The target is an NAD(P)-binding domain-containing protein from Clostridium sp. 'deep sea'.

Target sequence: MPANMQAIILPVRGLESDYSAISKWNKKACYFGKQFFTNLQKGSKIIGVVQKNKIEISDIILLNNDDNFALKNALLTAEGSLYALMQLSKKAVRDTNSYVLGYGKCGKALARLLKAVDINTTVVARREVSRSEAWRDGFRGIGYSQFVQEIKKADSIFNTVPAYILCECVLRKMSQNTVIIDIASSPGGTDFEVAEQLGIKAVLKPGIPGKYSPSSAGEIMANCINKKLIEGGV

Starting minibinder sequence: MKKKLRIIIIFEGPNKFEVIFLDMNGMSKEERKKKLKEIKERFKNGSAQAIFLLSIILTILKFLAEMSAKR

Predicted starting complex, target first:
Amino acid sequence: MPANMQAIILPVRGLESDYSAISKWNKKACYFGKQFFTNLQKGSKIIGVVQKNKIEISDIILLNNDDNFALKNALLTAEGSLYALMQLSKKAVRDTNSYVLGYGKCGKALARLLKAVDINTTVVARREVSRSEAWRDGFRGIGYSQFVQEIKKADSIFNTVPAYILCECVLRKMSQNTVIIDIASSPGGTDFEVAEQLGIKAVLKPGIPGKYSPSSAGEIMANCINKKLIEGGV
Amino acid sequence: MKKKLRIIIIFEGPNKFEVIFLDMNGMSKEERKKKLKEIKERFKNGSAQAIFLLSIILTILKFLAEMSAKR
């Protein structure tokens, strides 16, 4: 072990393939150069949250691969999703019929929270095993074909799936009174341009933990970072 | 020989990307307390981004202080 332990914490959205970071405010690149990351003192750690773009650094510790980190963030995401529904719904949320698209960590946390506040909640999932898990957990679980058939019943749709699901043909079958809360990573799974044209309320809410529960989100991230530093032989 | 822990955070501030060095090496208890107060004041404006970053920084600094105290 080197005498000094060092760790670089990458921007939350990671690095581009050329080792730059893209600003979410002005879309301009900030260039750090490959050497900034490769000329580190031996034994240094590089820790990020997510890294979508391929880069040559093979030792990046990604916090999203930590199940505890991901589960804790999913709980915060669920809270902010419910808040978004409360802002957009003209009805008491307990009177809404809600559909949760996807049954991964976020979908499960959200469905559980919605049920806990007496919201009628249906889980929509592509895989039969996911629908079976929803039934075990006390929810009706349906496929996407059945979801489309009953979509006019929806008061709210929460999308957790990072795939283009709420496309034009699906949106045109919806009631204009339905609200869409898309919490998948950008650009989400909703055709927001078409939704606007149709008069359907749709919002993209990526990054809920840092926006709505920033103190808790920061502690969760930092605690996970600290855990990775300990596991690295500090 | 003493082991030192140093954390380098790259984060996006309001106008530019910034690099913060978190290093408690050689600081007295009063110097650490003063640094923590300065960091809290820097991010006191209450934006969600500021609160998020402050929470990360304070939690890491607490960890670094605890690691230093165990020596």

All structures and changes in binding described here are computed, not measured.

Carrying Ile8Val, Ile10Thr, Glu12Arg and Phe52Leu, the first mutant is predicted to be a weaker binder than the starting template. Val8 preserves the first strand's backbone pairing with the target, but the smaller, polar Thr10 gives up target Ile8, Phe36 and Phe37. Arg12 forfeits the salt bridge to target Arg13, which may now repel it, and the hydrogen bonds to Ser23 and Lys24. In the binder's second helix, Leu52 covers less surface than phenylalanine.

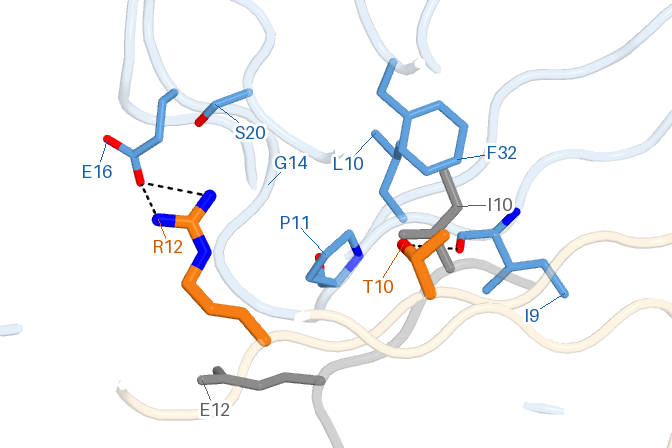
Ile10Thr and Glu12Arg near target Ile9, Pro11 and Phe32, with old side chains gray, new ones orange and target residues blue. Here and below, any dashes link polar atoms that lie close in one sampled model; the text goes by what most predictions agree on, which may be fewer bonds.

Predicted binding after Glu12Tyr, Phe17Leu, Ile51Leu and Phe52Ser is much weaker. Tyr12 rests on target Ser23 and Trp25 without the glutamate's polar bonds. Leu17, on the second strand, loses target Pro11, Ile22 and Ser23, while Leu51 and Ser52 retain only Pro214. Removing both phenylalanine rings probably leaves their patches poorly filled.

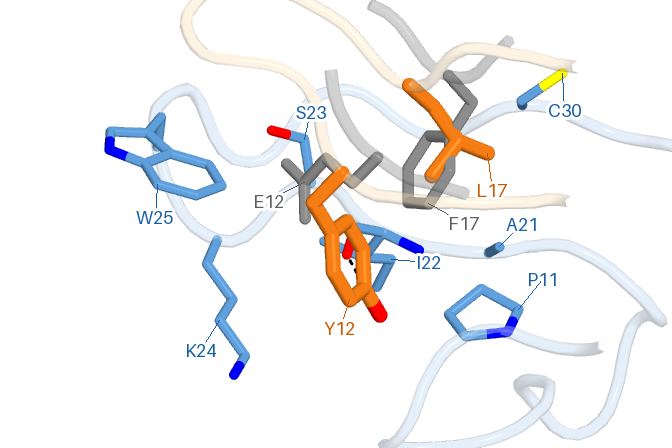
Glu12Tyr and Phe17Leu beside target Pro11, Ser23, Trp25 and Cys30.

Given Lys4Arg, Ile9Val, Glu12Lys and Ile56Trp, the mutant is expected to fall far short of the template in binding. It cannot be placed reliably on the target, so its contacts are unknown. Tryptophan may be too bulky where Ile56 meets target Gly218 and Met221, and Lys12 reverses the charge facing target Arg13.

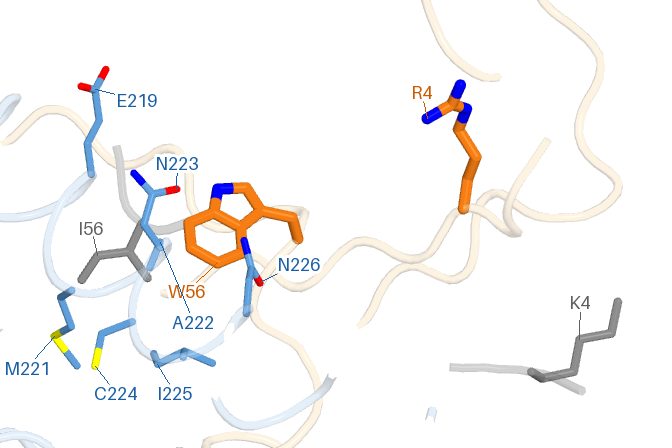
Ile56Trp and Lys4Arg laid onto the template's pose, with target Met221, Ala222 and Ile225.

With Ile9Tyr, Phe17Trp and Ser55Ala, the mutant is predicted to bind about as well as the template. Tyr9 still lies against target Ile9, and Trp17 keeps target Pro11, Ala21 and Ile22 while losing Ser23, Cys30 and Phe32. Ala55 stays against target Ser215 and Gly218 without serine's hydrogen bonds, suggesting that those bonds contribute little.

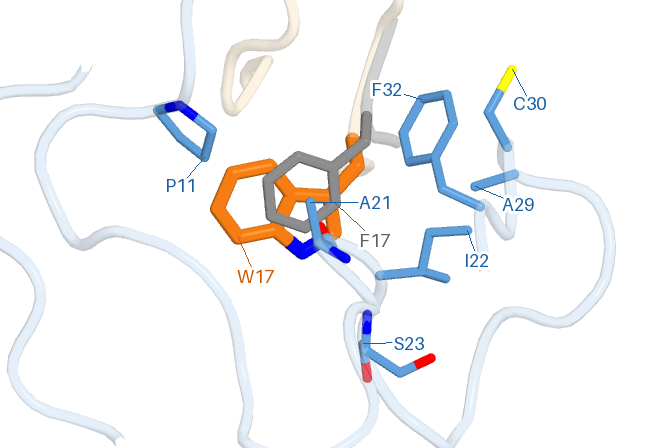
Phe17Trp among target Pro11, Ala21, Ile22 and Phe32.

Modelled binding after Ile10Gln, Glu12Asp and Ala48Glu is weaker. Of isoleucine's hydrophobic partners, Gln10 keeps only target Phe32. The shorter Asp12 maintains hydrogen bonds to target Ser23 and Lys24 but not the salt bridge. Glu48, in the second helix, loses contact with target Lys211 despite their opposite charges.

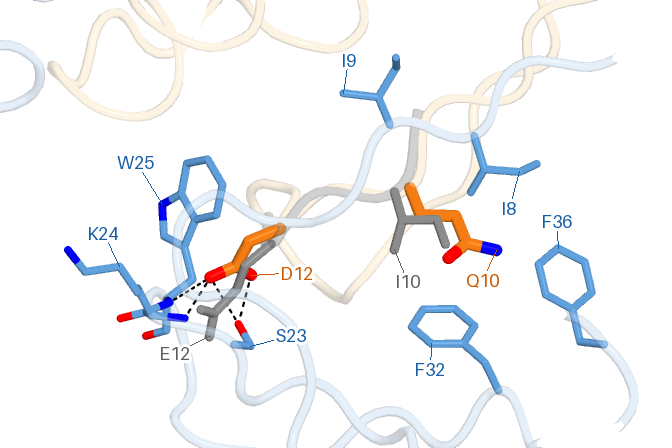
Ile10Gln and Glu12Asp near target Ser23, Trp25, Phe32 and Phe36.

Given Ile10Phe, Glu12Ile and Phe63Ser, the mutant is expected to bind less well than the template. Phe10 preserves most of the hydrophobic packing, so the cost may lie elsewhere. Ile12 cannot make the glutamate's polar bonds, and Ser63 trades the ring's coverage of target Asn226, Leu229 and Ile230 for a hydrogen bond to Asn226.

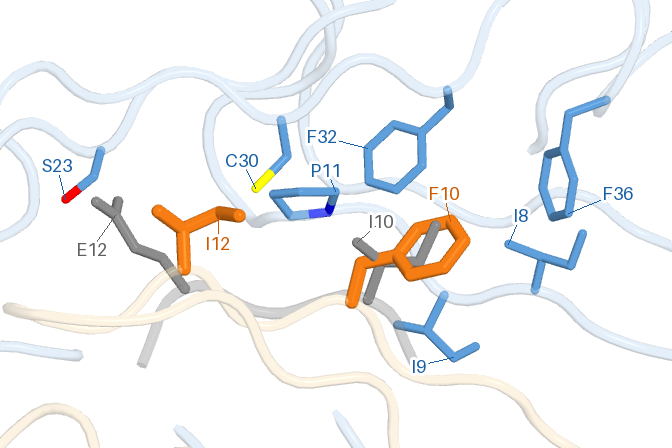
Ile10Phe and Glu12Ile beside target Pro11, Ser23, Phe32 and Phe36.

Carrying Lys4Arg, Ile7Arg and Pro14Ala, the mutant is predicted to be a weaker binder than the template. Arg4 keeps its backbone bond to target Met5, and loop position 14 is peripheral with either residue. Arg7 abandons target Ile9 and Leu229, and the backbone bonding to target Ala7 shifts from binder Arg6 and Ile8 to Arg7. A charge at this hydrophobic position plausibly disturbs the strand pairing.

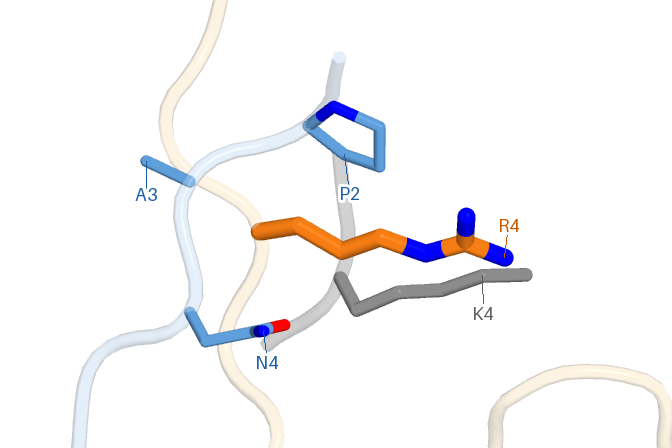
Lys4Arg beside target Pro2, Ala3 and Asn4.

Computed binding after Lys4Ile, Phe52Ser and Ile60Met is weaker. Phe52 spans target Val12, Pro214, Ala217, Gly218 and Met221, whereas serine again reaches only Pro214. Ile4 loses the backbone bond to target Met5, and the flexible Met60 merely grazes target Ile225, against which isoleucine sits closely.

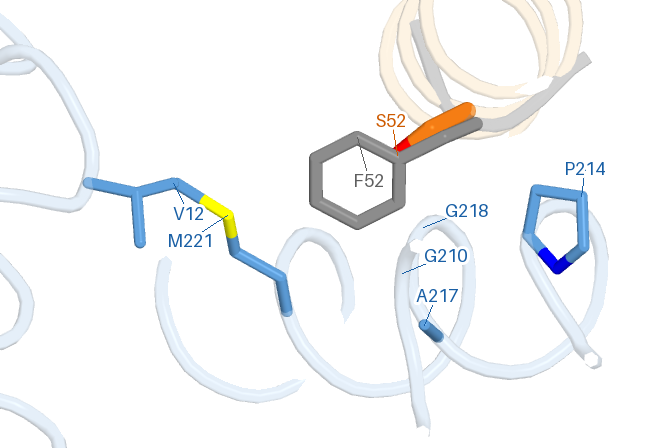
Phe52Ser facing target Val12, Pro214, Ala217 and Met221.

Given Arg6His, Ile9Leu and Val19Met, the mutant is expected to surpass the template in binding. His6 keeps the backbone pairing and adds contact with target Asn4, while Leu9 still meets target Ile9. On the second strand, Met19 reaches target Phe32 and Phe36, which valine does not steadily touch. Covering these rings may explain the gain, although no mutation is isolated. Binder Met1 also picks up target Val234, and Glu12 loses its salt bridge, which therefore appears dispensable. This mutant becomes the template.

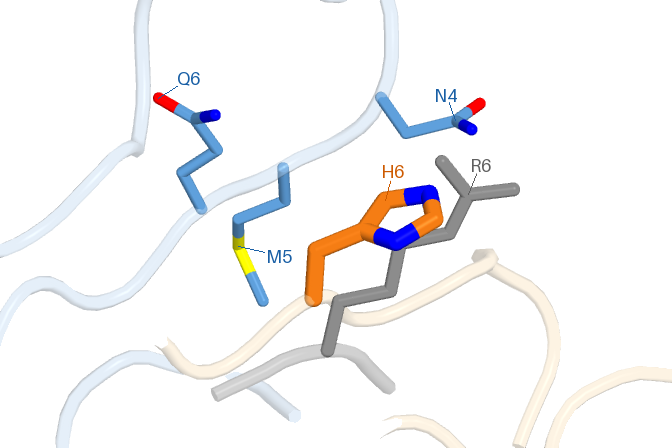
Arg6His beside target Asn4, Met5 and Gln6.

Carrying Met1His, Glu12Met and Phe63Leu, the mutant is predicted to be a much weaker binder than the new template. His1 leaves target Val234, and Met12 touches target Ser23 and Trp25 but forms no hydrogen bonds there. Leu63 retains only target Asn226, suggesting that leucine is too small to cover Leu229 and Ile230.

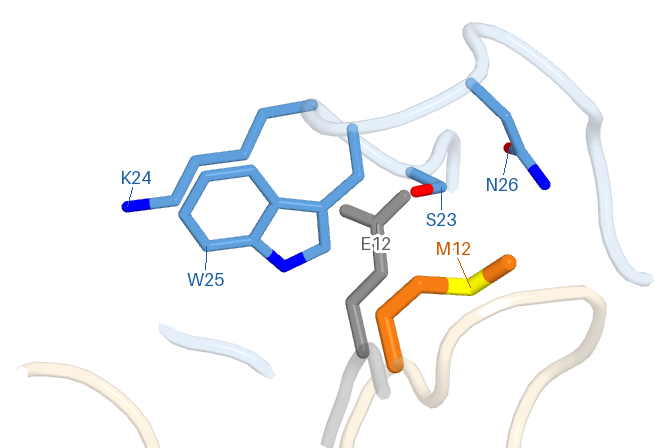
Glu12Met beside target Ser23, Lys24 and Trp25.

Predicted binding after Ile7Leu, Glu12Tyr and Phe63Tyr is much weaker. Leu7 exchanges target Ile9 for Leu229, which Tyr63 no longer touches. Tyr12 packs broadly and bonds to the backbone of target Ile22, but drops the bonds to Ser23 and Lys24. Binder Ile10 and Phe17 also shed contacts, so several small disruptions may be adding up.

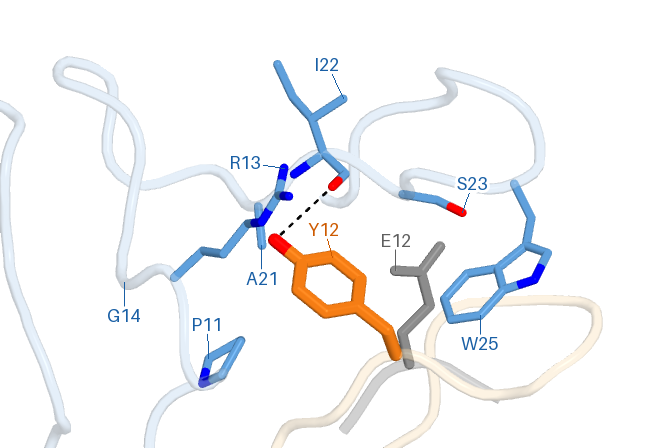
Glu12Tyr among target Pro11, Ile22, Ser23 and Trp25.

Given Leu9Ile, Met19Gln, Phe52Gln and Met67Lys, the mutant is expected to fall well below the template in binding. Binder Ile9 still meets target Ile9, but Gln19 largely withdraws from target Phe32 and Phe36, and Gln52 loses Val12, Gly218 and Met221. Polar amides seem ill suited to both patches, and a new hydrogen bond from Lys67 to the backbone of target Val234 does not compensate.

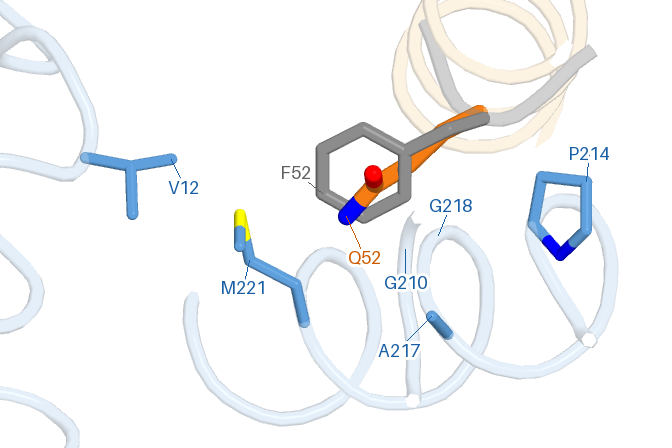
Phe52Gln facing target Pro214, Ala217, Gly218 and Met221.

With Lys4Arg, Leu5Lys and Phe17Trp, the mutant is predicted to be a weaker binder than the template. In the N-terminal loop, Arg4 loses the backbone bond to target Met5, and Lys5 gives up leucine's packing against target Met5 and Val234. Trp17 makes fewer contacts than phenylalanine, but it appeared earlier in a neutral mutant, which points tentatively to the loop.

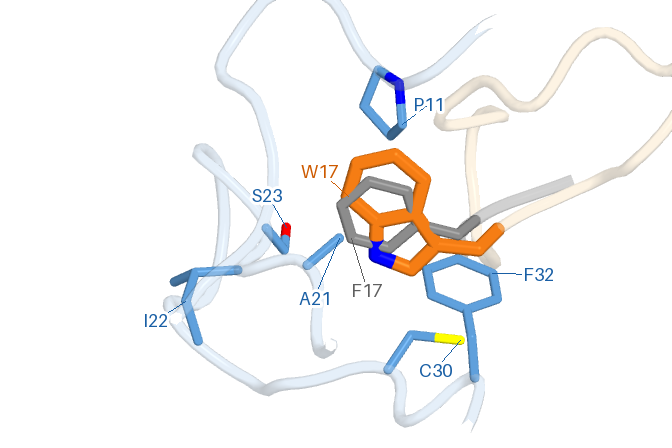
Phe17Trp among target Pro11, Ala21, Cys30 and Phe32.

Modelled binding after Leu5Val, His6Tyr, Phe17Ala and Phe52Ile is far weaker, and no dependable binding arrangement emerges. The new contacts are therefore unknown, but removing the two widely packed rings at binder positions 17 and 52 is a plausible cause.

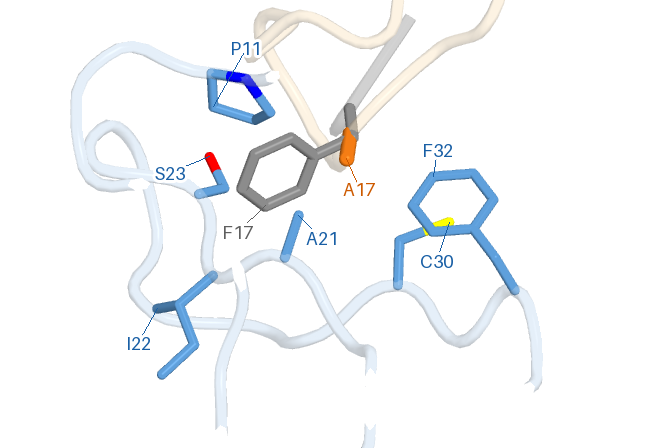
Phe17Ala with target Pro11, Ala21, Ile22, Cys30 and Phe32.

Given Lys4Pro, Ile51Thr and Ser55Ala, the mutant is expected to roughly equal the template in binding. Pro4 makes a backbone hydrogen bond with target Gln6 in place of Met5, and Thr51 keeps isoleucine's partners, target Pro214 and Ser215. Ala55 again fits against target Ser215 and Gly218, suggesting that a small side chain suffices. The template is retained.

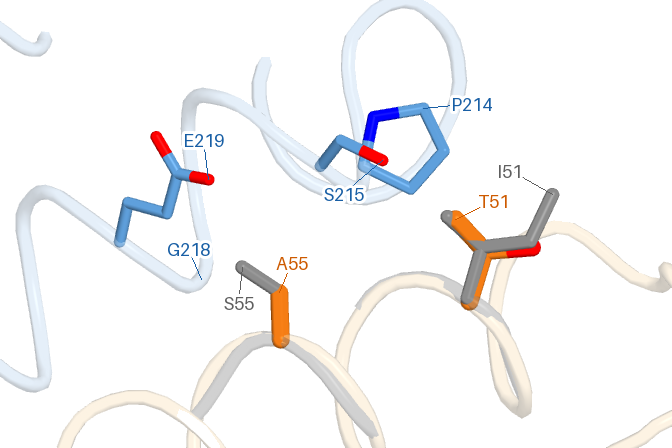
Ser55Ala and Ile51Thr along target Pro214, Ser215, Gly218 and Glu219.

Carrying Ile39Val, Ser55Ala, Ile56Leu and Thr59Lys, the mutant is predicted to be a stronger binder than the template. Position 39, in the first helix, makes no steady target contact before or after. Ala55 packs as in the earlier mutants, and Lys59 keeps threonine's contact with target Ala222. Leu56 adds target Ala222 to Gly218 and Met221. Closer helix packing may contribute, but these small contact changes do not clearly explain the gain. The mutations are carried forward.

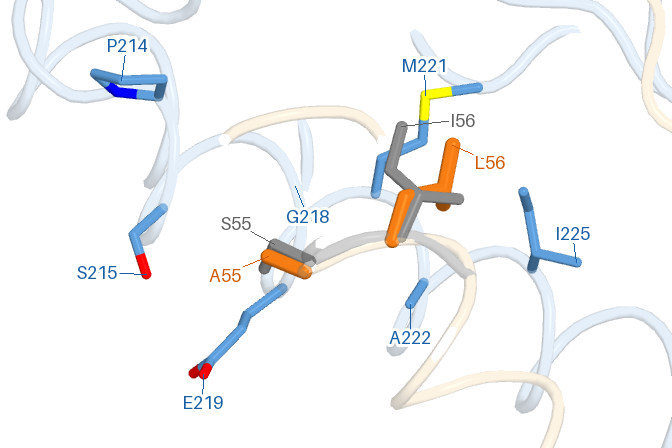
Ser55Ala and Ile56Leu against target Ser215, Gly218, Met221 and Ala222.

This mutant is the best design overall and is predicted to bind far more strongly than the starting minibinder, with a confidently modelled interface. It combines Arg6His, Ile9Leu and Val19Met with Ile39Val, Ser55Ala, Ile56Leu and Thr59Lys.

Final sequence: MKKKLHIILIFEGPNKFEMIFLDMNGMSKEERKKKLKEVKERFKNGSAQAIFLLALILKILKFLAEMSAKR

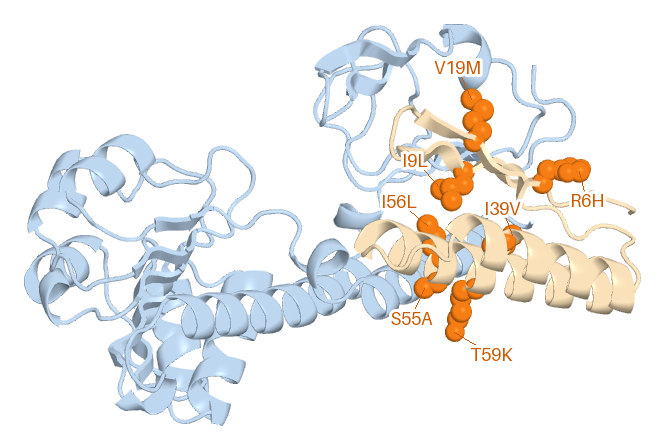
The final complex, with the target pale blue, the binder pale orange and side chains that differ from the start as orange spheres.

The predictions favor a binder that pairs a strand with target Ala7 to Ile9 and lays a helix along target Pro214 to Ile230. On the strand side, they favor hydrophobic residues at binder positions 5, 7 and 9, with Ile10 and Met19 against the target's cluster of Phe32, Phe36 and Phe37. Position 17 suits an aromatic ring, preferably phenylalanine, over target Pro11, Ala21 and Ile22. Position 12 suits glutamate, hydrogen bonded to target Ser23 and Lys24; every mutant replacing it has weaker predicted binding.

Along the helix, the predictions favor Phe52 over target Pro214 to Met221, Phe63 over Leu229 and Ile230, a small residue at 55, and medium-sized aliphatic residues at 56 and 60. They disfavor smaller or more polar replacements for the three phenylalanines, polar residues at 10 and 19, positive charge at 5, 7 and 12, and possibly tryptophan at 56. Because every mutant combines several mutations, each of these preferences remains an inference.